# Mutating an antibody Fv against a DUF1330 domain-containing protein

The target is a DUF1330 domain-containing protein: MSAYIIFDIEVHDQRGYEEYRRLGAPTLATYGGRFLVRGGEAHTIEGSWSPKRVIVLEFDSISQARAWHQSAEYQAAREIRDRTAHSVGIIVQGT

The starting Fv, numbered sequentially along each chain (H: heavy, L: light; target residues take no prefix): VH: QVQLQESGAELMKPGASVKLSCKTSGYNFLDYPIEWLKQRPGHGLEWVGEIDLELKTTKYNEKFKGRATFTADTSSNMAYMQLSSLTTEDSAIYYCARLKKLIIPGLGYWGQGTSVTVSS VL: DIVMTQSPSSLSVSAGEKVTLSCKSSQSLYNSNFKENLLAWYQQKPGQAPKLLIYGASNRDSGVPDRFTGSGSGTDFTLTISSVQAEDLAVYYCQNLYDTPYTFGAGTKLELK

Co-folded model of the target and the binder:
């Protein structure tokens, strides 16, 4: 059963965020991570959520998703994102 | 294998516009920006700008800003550069290129080049 | 804009000689997030697109012969060809990849005597 990580990211330092992306994206492969959504156009259909940049990643399991997120190589890239953007994120079990 | 295939040579008149294409294959089109470069005969290389296909952003060398426009069609893996208000100084070979690796930039993949000739 | 200055503009050498090409940038190309100098070297032969030789100032691209060595840091960079071969006759360019515009040097033309 697949698992998903969903981020909603508001970028405030474009150049620094680009560096995060370049350092962070290659870390996915070791954990089998795949992009399903990469900042695609988002439309609010209910409620007051106003998403900025939505990322959806797919993994083979919650364990792999968590291992990627907690990995030293991703966490190093994440430090750059934390300085350059505001982010919220969840891991979701798929069916 | 990563390939970038550019459109054919163009013969243009001053004041016209040209649209060059770059078809990519062998990788996920959203993973890397597409870089555009100009090389005049007897001159070196000049960066025209880039389009980031994931962020949907463009950056232009100020020398070309207002005349160069980058677009892309993600369904066909095509990037485009339109150059308007052509002069004889725009006669050049134009390349599309892609970084070899995201983490250490270097343009490792190049199109074969499109010759643009502007003459009266 | 970061100015890239290459020297010499042309160089005529005999096969088997060691050559050193210089590239200087108007500001440091070191990026602390990447922990690399964001500079590349290219070889261009007549009628061909440029070919990546060196990325990150010192890393050879796959398939590039060991005789090509990139070195330097900050603002001063060097491409060394330890023993020039006939197929090395080309124009060599360095490129800033630190900040836009991603400027190139004017090139060094390598010729055989």
């Amino acid at each position: 059963m697949s698992a998903y990580i969903i981020f909603d990211i508001e970028v405030h330092d474009q150049r620094g965020y680009e560096e995060y992306r370049r350092l962070g994206a290659p870390t996915l492969a070791t954990y089998g991570g795949r992009f399903l959504v990469r900042g695609g156009e988002a439309h609010t259909i209910e409620g007051s959520w106003s998403p900025k940049r939505v990322i959806v990643l797919e993994f083979d399991s919650i364990s792999q998703a968590r291992a990627w997120h907690q990995s030293a190589e991703y966490q190093a890239a994440r430090e750059i994102r934390d300085r350059t953007a505001h982010s919220v994120g969840i891991i979701v079990q798929g069916t | 294998q990563v390939q970038l295939q550019e459109s054919g040579a163009e013969l243009m008149k001053p004041g016209a516009s040209v649209k060059l294409s770059c078809k990519t294959s062998g990788y996920n089109f959203l993973d890397y920006p597409i870089e555009w470069l100009k090389q005049r005969p007897g001159h070196g290389l000049e960066w025209v700008g880039e389009i980031d296909l994931e962020l949907k952003t463009t950056k232009y060398n100020e020398k070309f800003k207002g005349r160069a426009t980058f677009t892309a069609d993600t369904s066909s893996n095509m990037a485009y550069m339109q150059l308007s208000s052509l002069t004889t100084e725009d006669s050049a070979i134009y390349y599309c290129a892609r970084l070899k690796k995201l983490i250490i930039p270097g343009l490792g993949y190049w199109g074969q080049g499109t010759s643009v000739t502007v003459s009266s | 804009d970061i100015v890239m200055t290459q020297s010499p503009s042309s160089l005529s050498v005999s096969a088997g000689e060691k050559v050193t090409l210089s590239c200087k940038s108007s500001q440091s190309l070191y990026n602390s997030n990447f922990k690399e100098n964001l500079l590349a070297w290219y070889q261009q032969k007549p009628g061909q697109a440029p070919k990546l030789l060196i990325y990150g100032a010192s890393n050879r691209d796959s398939g590039v012969p060991d005789r090509f060595t990139g070195s330097g840091s900050g603002t001063d960079f060097t491409l060394t060809i330890s023993s020039v071969q006939a197929e090395d006759l080309a124009v060599y360019y360095c490129q800033n990849l630190y900040d836009t515009p991603y400027t190139f040097g004017a090139g060094t033309k390598l010729e055989l005597k």

Nothing here has been measured: every structure and every effect on binding is a model's prediction.

## Design 1

H:L30 in CDR-H1 rests against target R38, while H:L99 in CDR-H3 grazes R22. Would H:L30I with H:L99K help or hurt the interaction?

Prediction: Hurt, and badly.

The model cannot place this variant reliably, so there are no new contacts to read. Isoleucine branches closer to the backbone and may fit R38 poorly, or the lysine may repel R22. The starting Fv remains the current lead.

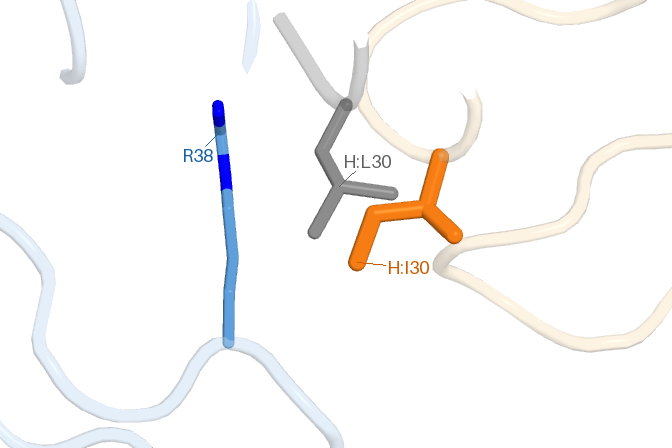
H:L30I beside target R38, with the old side chain gray, the new one orange and the target blue. Each close-up shows one of several predicted models, with close polar atoms joined by dashes; some don't hold up in repeat predictions, and the text doesn't count them.

## Design 2

H:P105 brushes R22. L:N33 hydrogen-bonds to E19 and R83 and lies against I80. Are H:P105E and L:N33D together expected to increase affinity?

Prediction: No; a decrease is expected.

H:E105 finds no lasting partner. L:D33 keeps I80 and forms a salt bridge with R83, and L:D99 settles against R15. However, the new aspartate sits near the negative E19, and repulsion may outweigh those gains.

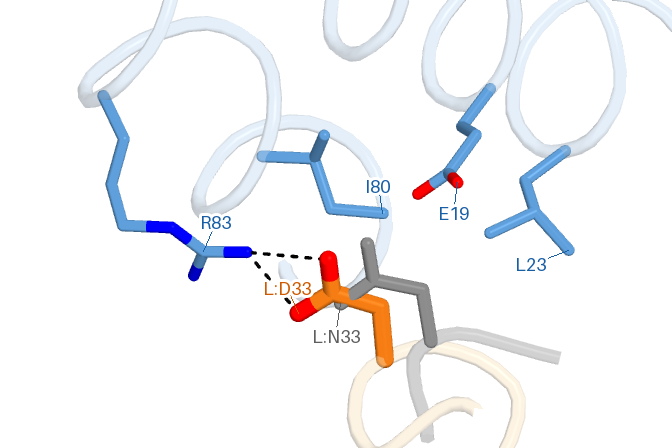
L:N33D among target E19, L23, I80 and R83.

## Design 3

H:K59 forms a salt bridge with E18, and H:L102 nestles against R22 and P26. What happens to affinity when H:K59R and H:L102Y are introduced?

Prediction: Affinity falls sharply.

No dependable structure emerges. Both replacements are bulkier, so crowding is plausible, but neither can be singled out.

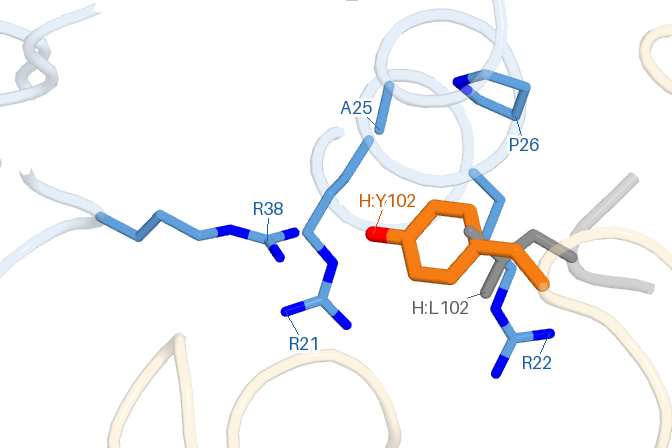
H:L102Y with target R21, R22, A25, P26 and R38.

## Design 4

H:T57 just reaches Q14, and L:D99 just reaches R15. If H:T57S and L:D99S were the only differences from the current lead, would binding remain the same?

Prediction: No, it would decrease greatly.

The modelled complex becomes uncertain, and such faint original contacts do not explain why. One possibility is the loss of a negative charge near R15.

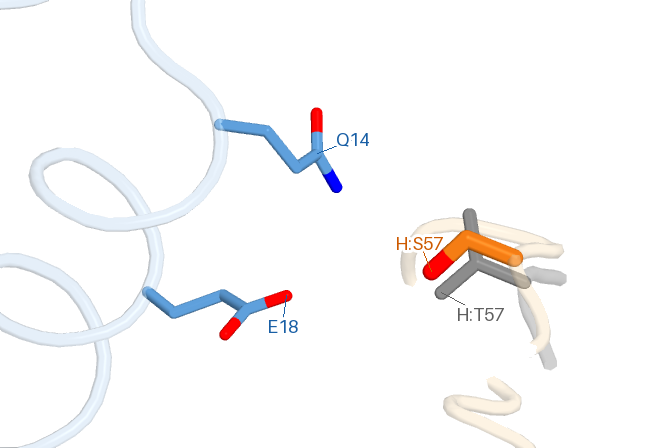
H:T57S near target Q14 and E18.

## Design 5

H:N28 lightly touches R38, and H:I103 leans on L23. Is the variant with H:N28M and H:I103S predicted to be the better binder?

Prediction: Yes, predicted better.

H:M28 makes no consistent contact, and H:S103 only skims R22 and L23, so the contacts do not explain the gain. Perhaps a small polar residue suits this part of CDR-H3. Both mutations carry forward into the current lead.

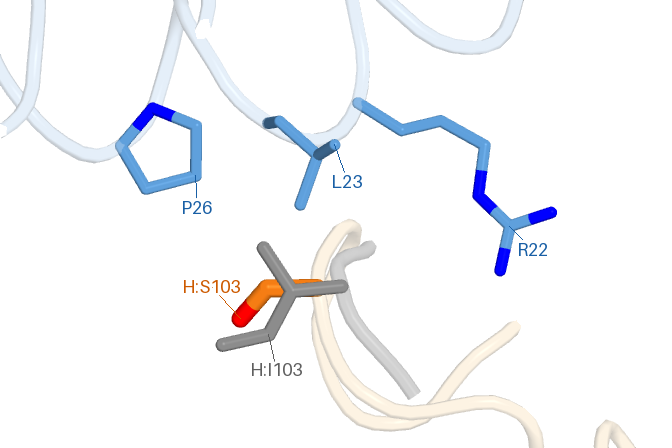
H:I103S facing target R22, L23 and P26.

## Design 6

Neither H:M28 nor H:K101 holds a contact with the target. How would you rate H:M28D with H:K101E as a modification to binding?

Prediction: Beneficial, most likely.

H:D28 forms a salt bridge with R38. Elsewhere, H:E54 gains a backbone hydrogen bond with R53, H:K56 hydrogen-bonds to the G39 backbone, and H:L102 meets R21. H:E101 has no stable partner, but both mutations make the binder more negative, which probably suits this arginine-rich surface. This design becomes the current lead.

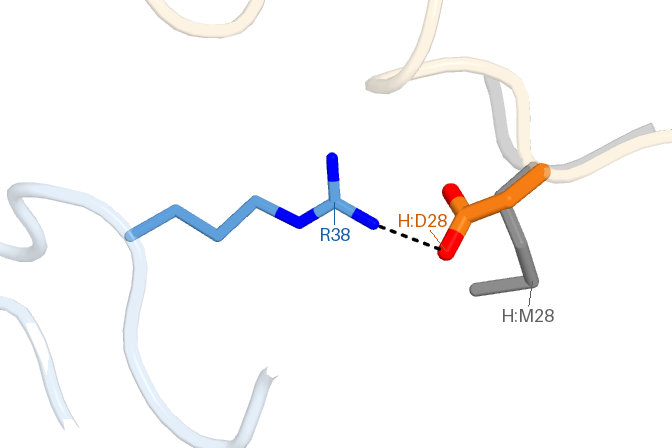
H:M28D beside target R38.

## Design 7

H:I104 grazes R22, while the ring of L:F34 lies across E19, R22 and L23. Would H:I104T with L:F34L help or hurt the interaction?

Prediction: Hurt, by a wide margin.

H:T104 has no regular contact, and L:L34 reaches R22 and L23 but not E19. Although L:N33 now presses on E19, H:L102 loses its R21 packing and its backbone hydrogen bond with R22. The broad aromatic ring may support this patch better than leucine does.

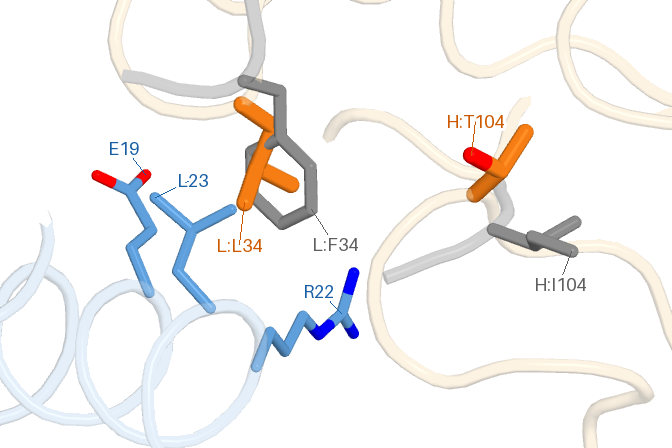
L:F34L and H:I104T with target E19, R22 and L23.

## Design 8

H:E54 in CDR-H2 forms salt bridges with R21 and R53, makes a backbone hydrogen bond with R53, and rests against R21 and R38. L:F34 covers E19, R22 and L23. Are H:E54W and L:F34N expected to increase affinity?

Prediction: No; a large decrease is expected.

The model settles on no trustworthy arrangement. Tryptophan puts uncharged bulk among arginines, and asparagine gives up an aromatic surface. Either could account for the loss.

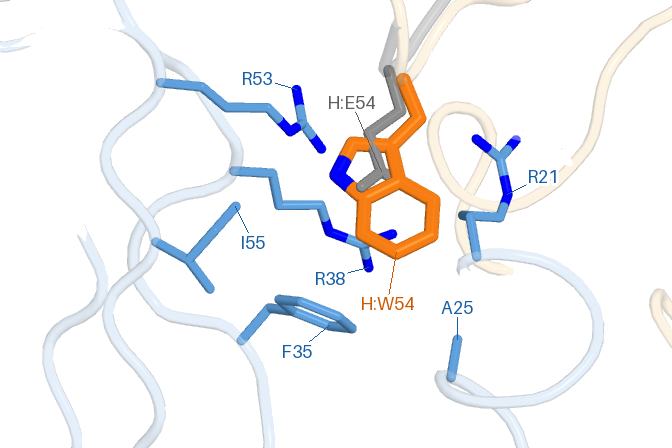
H:E54W overlaid on the current lead's pose, with target R21, A25, F35, R38, R53 and I55.

## Design 9

H:S103 skims R22, L23 and P26, and L:Y98 makes a backbone hydrogen bond with R15. What happens to affinity with H:S103V and L:Y98F?

Prediction: Affinity falls steeply.

H:V103 sits against L23, and L:F98 keeps the backbone bond. Elsewhere, H:E54 loses its backbone bond with R53 and H:L102 leaves R21. Each mutation removes a hydroxyl, which may shift how the loops sit, though the local contacts do not explain so large a drop.

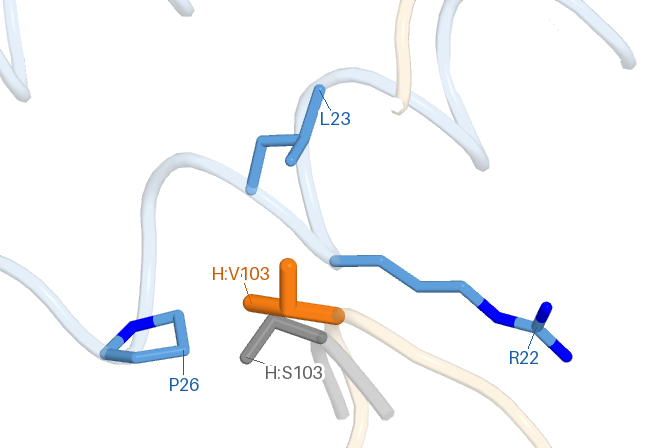
H:S103V facing target R22, L23 and P26.

## Design 10

H:K56 hydrogen-bonds to the G39 backbone, and L:N33 links E19 and R83 beside I80. If H:K56F and L:N33D were the only differences from the current lead, would binding remain the same?

Prediction: No, it would decrease.

H:F56, whose side chain cannot donate a hydrogen bond, merely brushes G39. L:D33 again touches I80 and pairs with R83 while facing the like charge of E19. Both changes may contribute.

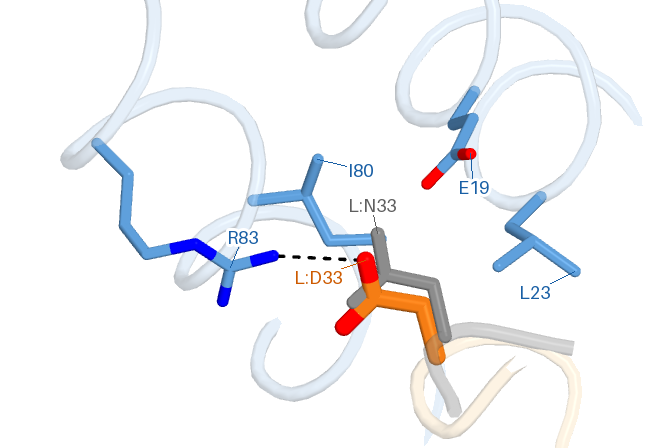
L:N33D with target E19, L23, I80 and R83.

## Design 11

In the current lead, L:D99 forms a salt bridge with R15, while H:S103 lightly touches R22, L23 and P26. Is the variant with H:S103G and L:D99S predicted to be the better binder?

Prediction: No, predicted much worse.

As in Design 4, which shares L:D99S, the binder cannot be placed with confidence. That casts suspicion on the missing charge, although glycine may also loosen CDR-H3.

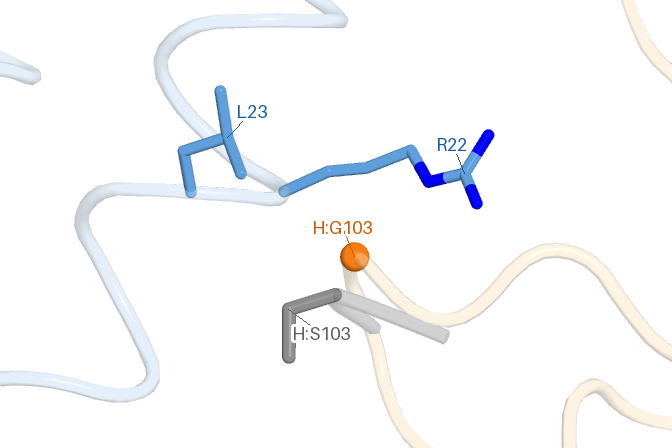
H:S103G overlaid on the current lead's pose, with target R22 and L23.

## Design 12

L:N33 engages E19, I80 and R83, and L:D99 pairs with R15. How would you rate L:N33D with L:D99G?

Prediction: Harmful, most likely.

L:G99 loses hold of R15. L:D33 retains I80 and bridges to R83, still close to E19. L:N33D has now fared worse with three different partners, which suggests that an uncharged amide is better suited to sit between an acid and a base.

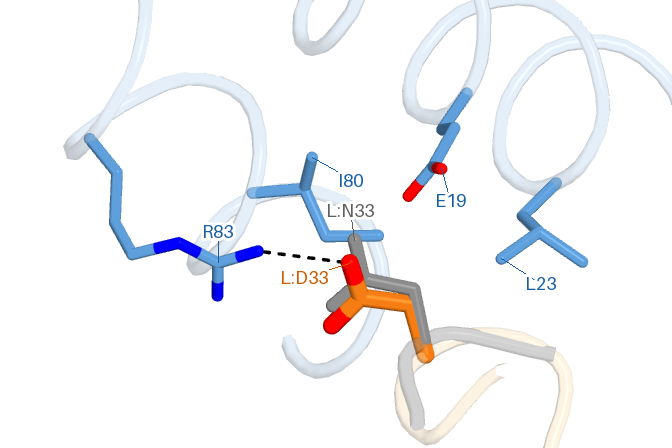
L:N33D surrounded by target E19, L23, I80 and R83.

## Design 13

H:P105 brushes R22, and L:N33 hydrogen-bonds to E19 and R83 while touching I80. Are H:P105V and L:N33S expected to increase affinity?

Prediction: No; a large decrease is expected.

H:V105 still brushes R22. L:S33 keeps both hydrogen-bond partners and rests against E19 and I80, while H:E54 loses its packing against R21. These small shifts hardly explain the result. Proline's rigidity may help shape CDR-H3, which would also fit Design 2.

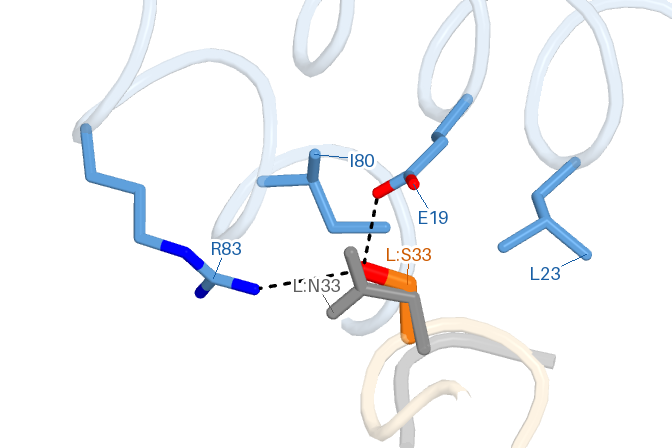
L:N33S among target E19, L23, I80 and R83.

## Design 14

H:S103 sits at the edge of R22, L23 and P26, and L:D99 forms its salt bridge with R15. What happens to affinity with H:S103T and L:D99E?

Prediction: Affinity holds roughly steady.

H:T103 presses against L23 and P26, and L:E99 preserves the salt bridge. Meanwhile H:E54 and H:L102 lose packing against R21, and H:E50 approaches the like-charged E18. Keeping both the hydroxyl and the acid probably makes this pair tolerable. The current lead is unchanged.

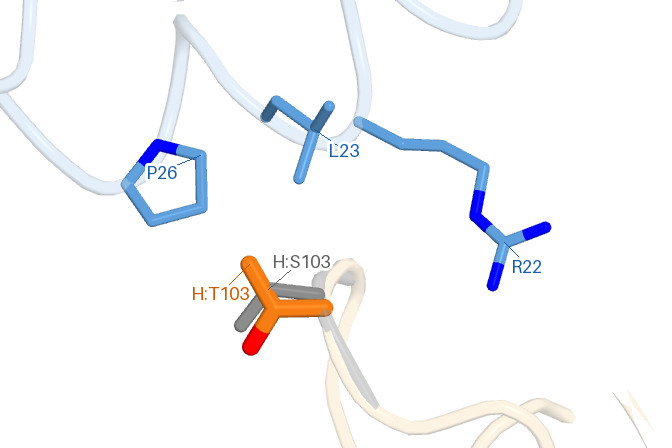
H:S103T facing target R22, L23 and P26.

## Design 15

H:Y32 grazes R21. H:L102 lies against R21, R22 and P26 and makes a backbone hydrogen bond with R22. If H:Y32H and H:L102F were the only differences, would binding remain the same?

Prediction: No, it would decrease.

H:H32 makes no persistent contact. H:F102 keeps R22 and P26 and adds A25, but loses R21 and the backbone bond. H:E54 also loses its R21 packing, and H:E50 nears E18. As with tyrosine in Design 3, a ring may fit here less well than leucine.

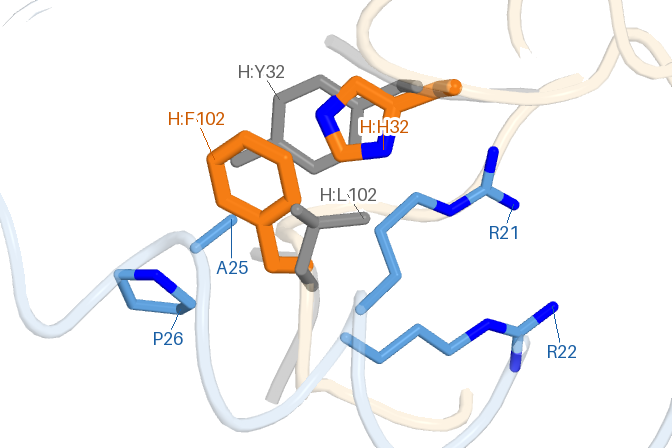
H:L102F and H:Y32H with target R21, R22, A25 and P26.

## What this target wants from a binder

The best design overall is Design 6, which carries H:N28D, H:K101E and H:I103S: VH: QVQLQESGAELMKPGASVKLSCKTSGYDFLDYPIEWLKQRPGHGLEWVGEIDLELKTTKYNEKFKGRATFTADTSSNMAYMQLSSLTTEDSAIYYCARLKELSIPGLGYWGQGTSVTVSS VL: DIVMTQSPSSLSVSAGEKVTLSCKSSQSLYNSNFKENLLAWYQQKPGQAPKLLIYGASNRDSGVPDRFTGSGSGTDFTLTISSVQAEDLAVYYCQNLYDTPYTFGAGTKLELK

It is predicted to bind far better than the starting Fv, and its interface is modelled with confidence.

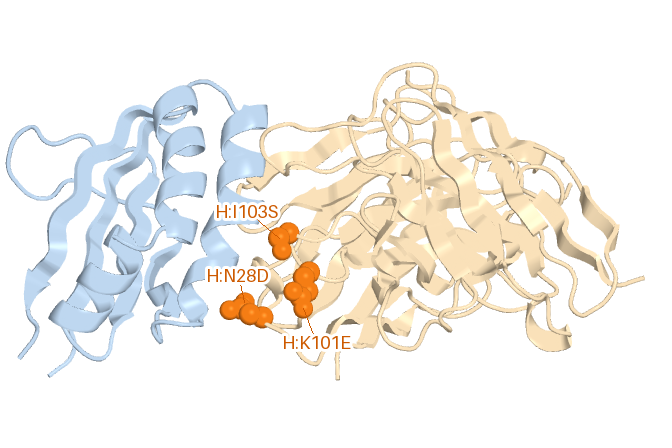
The whole complex, with the target pale blue, the binder pale orange, and H:N28D, H:K101E and H:I103S as orange spheres.

The predictions favor acidic side chains opposite several target arginines: H:D28 and H:D31 at R38, H:D52 at R21, H:E54 at R21 and R53, and aspartate or glutamate at L:99 for R15. The target's acids call for other partners, with H:K59 pairing with E18 and the neutral amides L:N31 and L:N33 hydrogen-bonding to E19. H:K56 and L:Y98 add hydrogen bonds involving the backbone at G39 and R15.

For packing, the predictions favor leucines at H:30 against R38, at H:55 against Y17 and E18, and at H:102 against R21, R22 and P26, along with the aromatic L:F34 across E19, R22 and L23. In CDR-H3 they lean toward serine or threonine at H:103 and proline at H:105.

Because the mutations come in pairs, advice on any one position remains an inference. With that caution, the predictions argue against an acid at L:33, a ring at H:102, bulk in place of charge at H:54 or H:56, and removing either the ring at L:34 or the acid at L:99.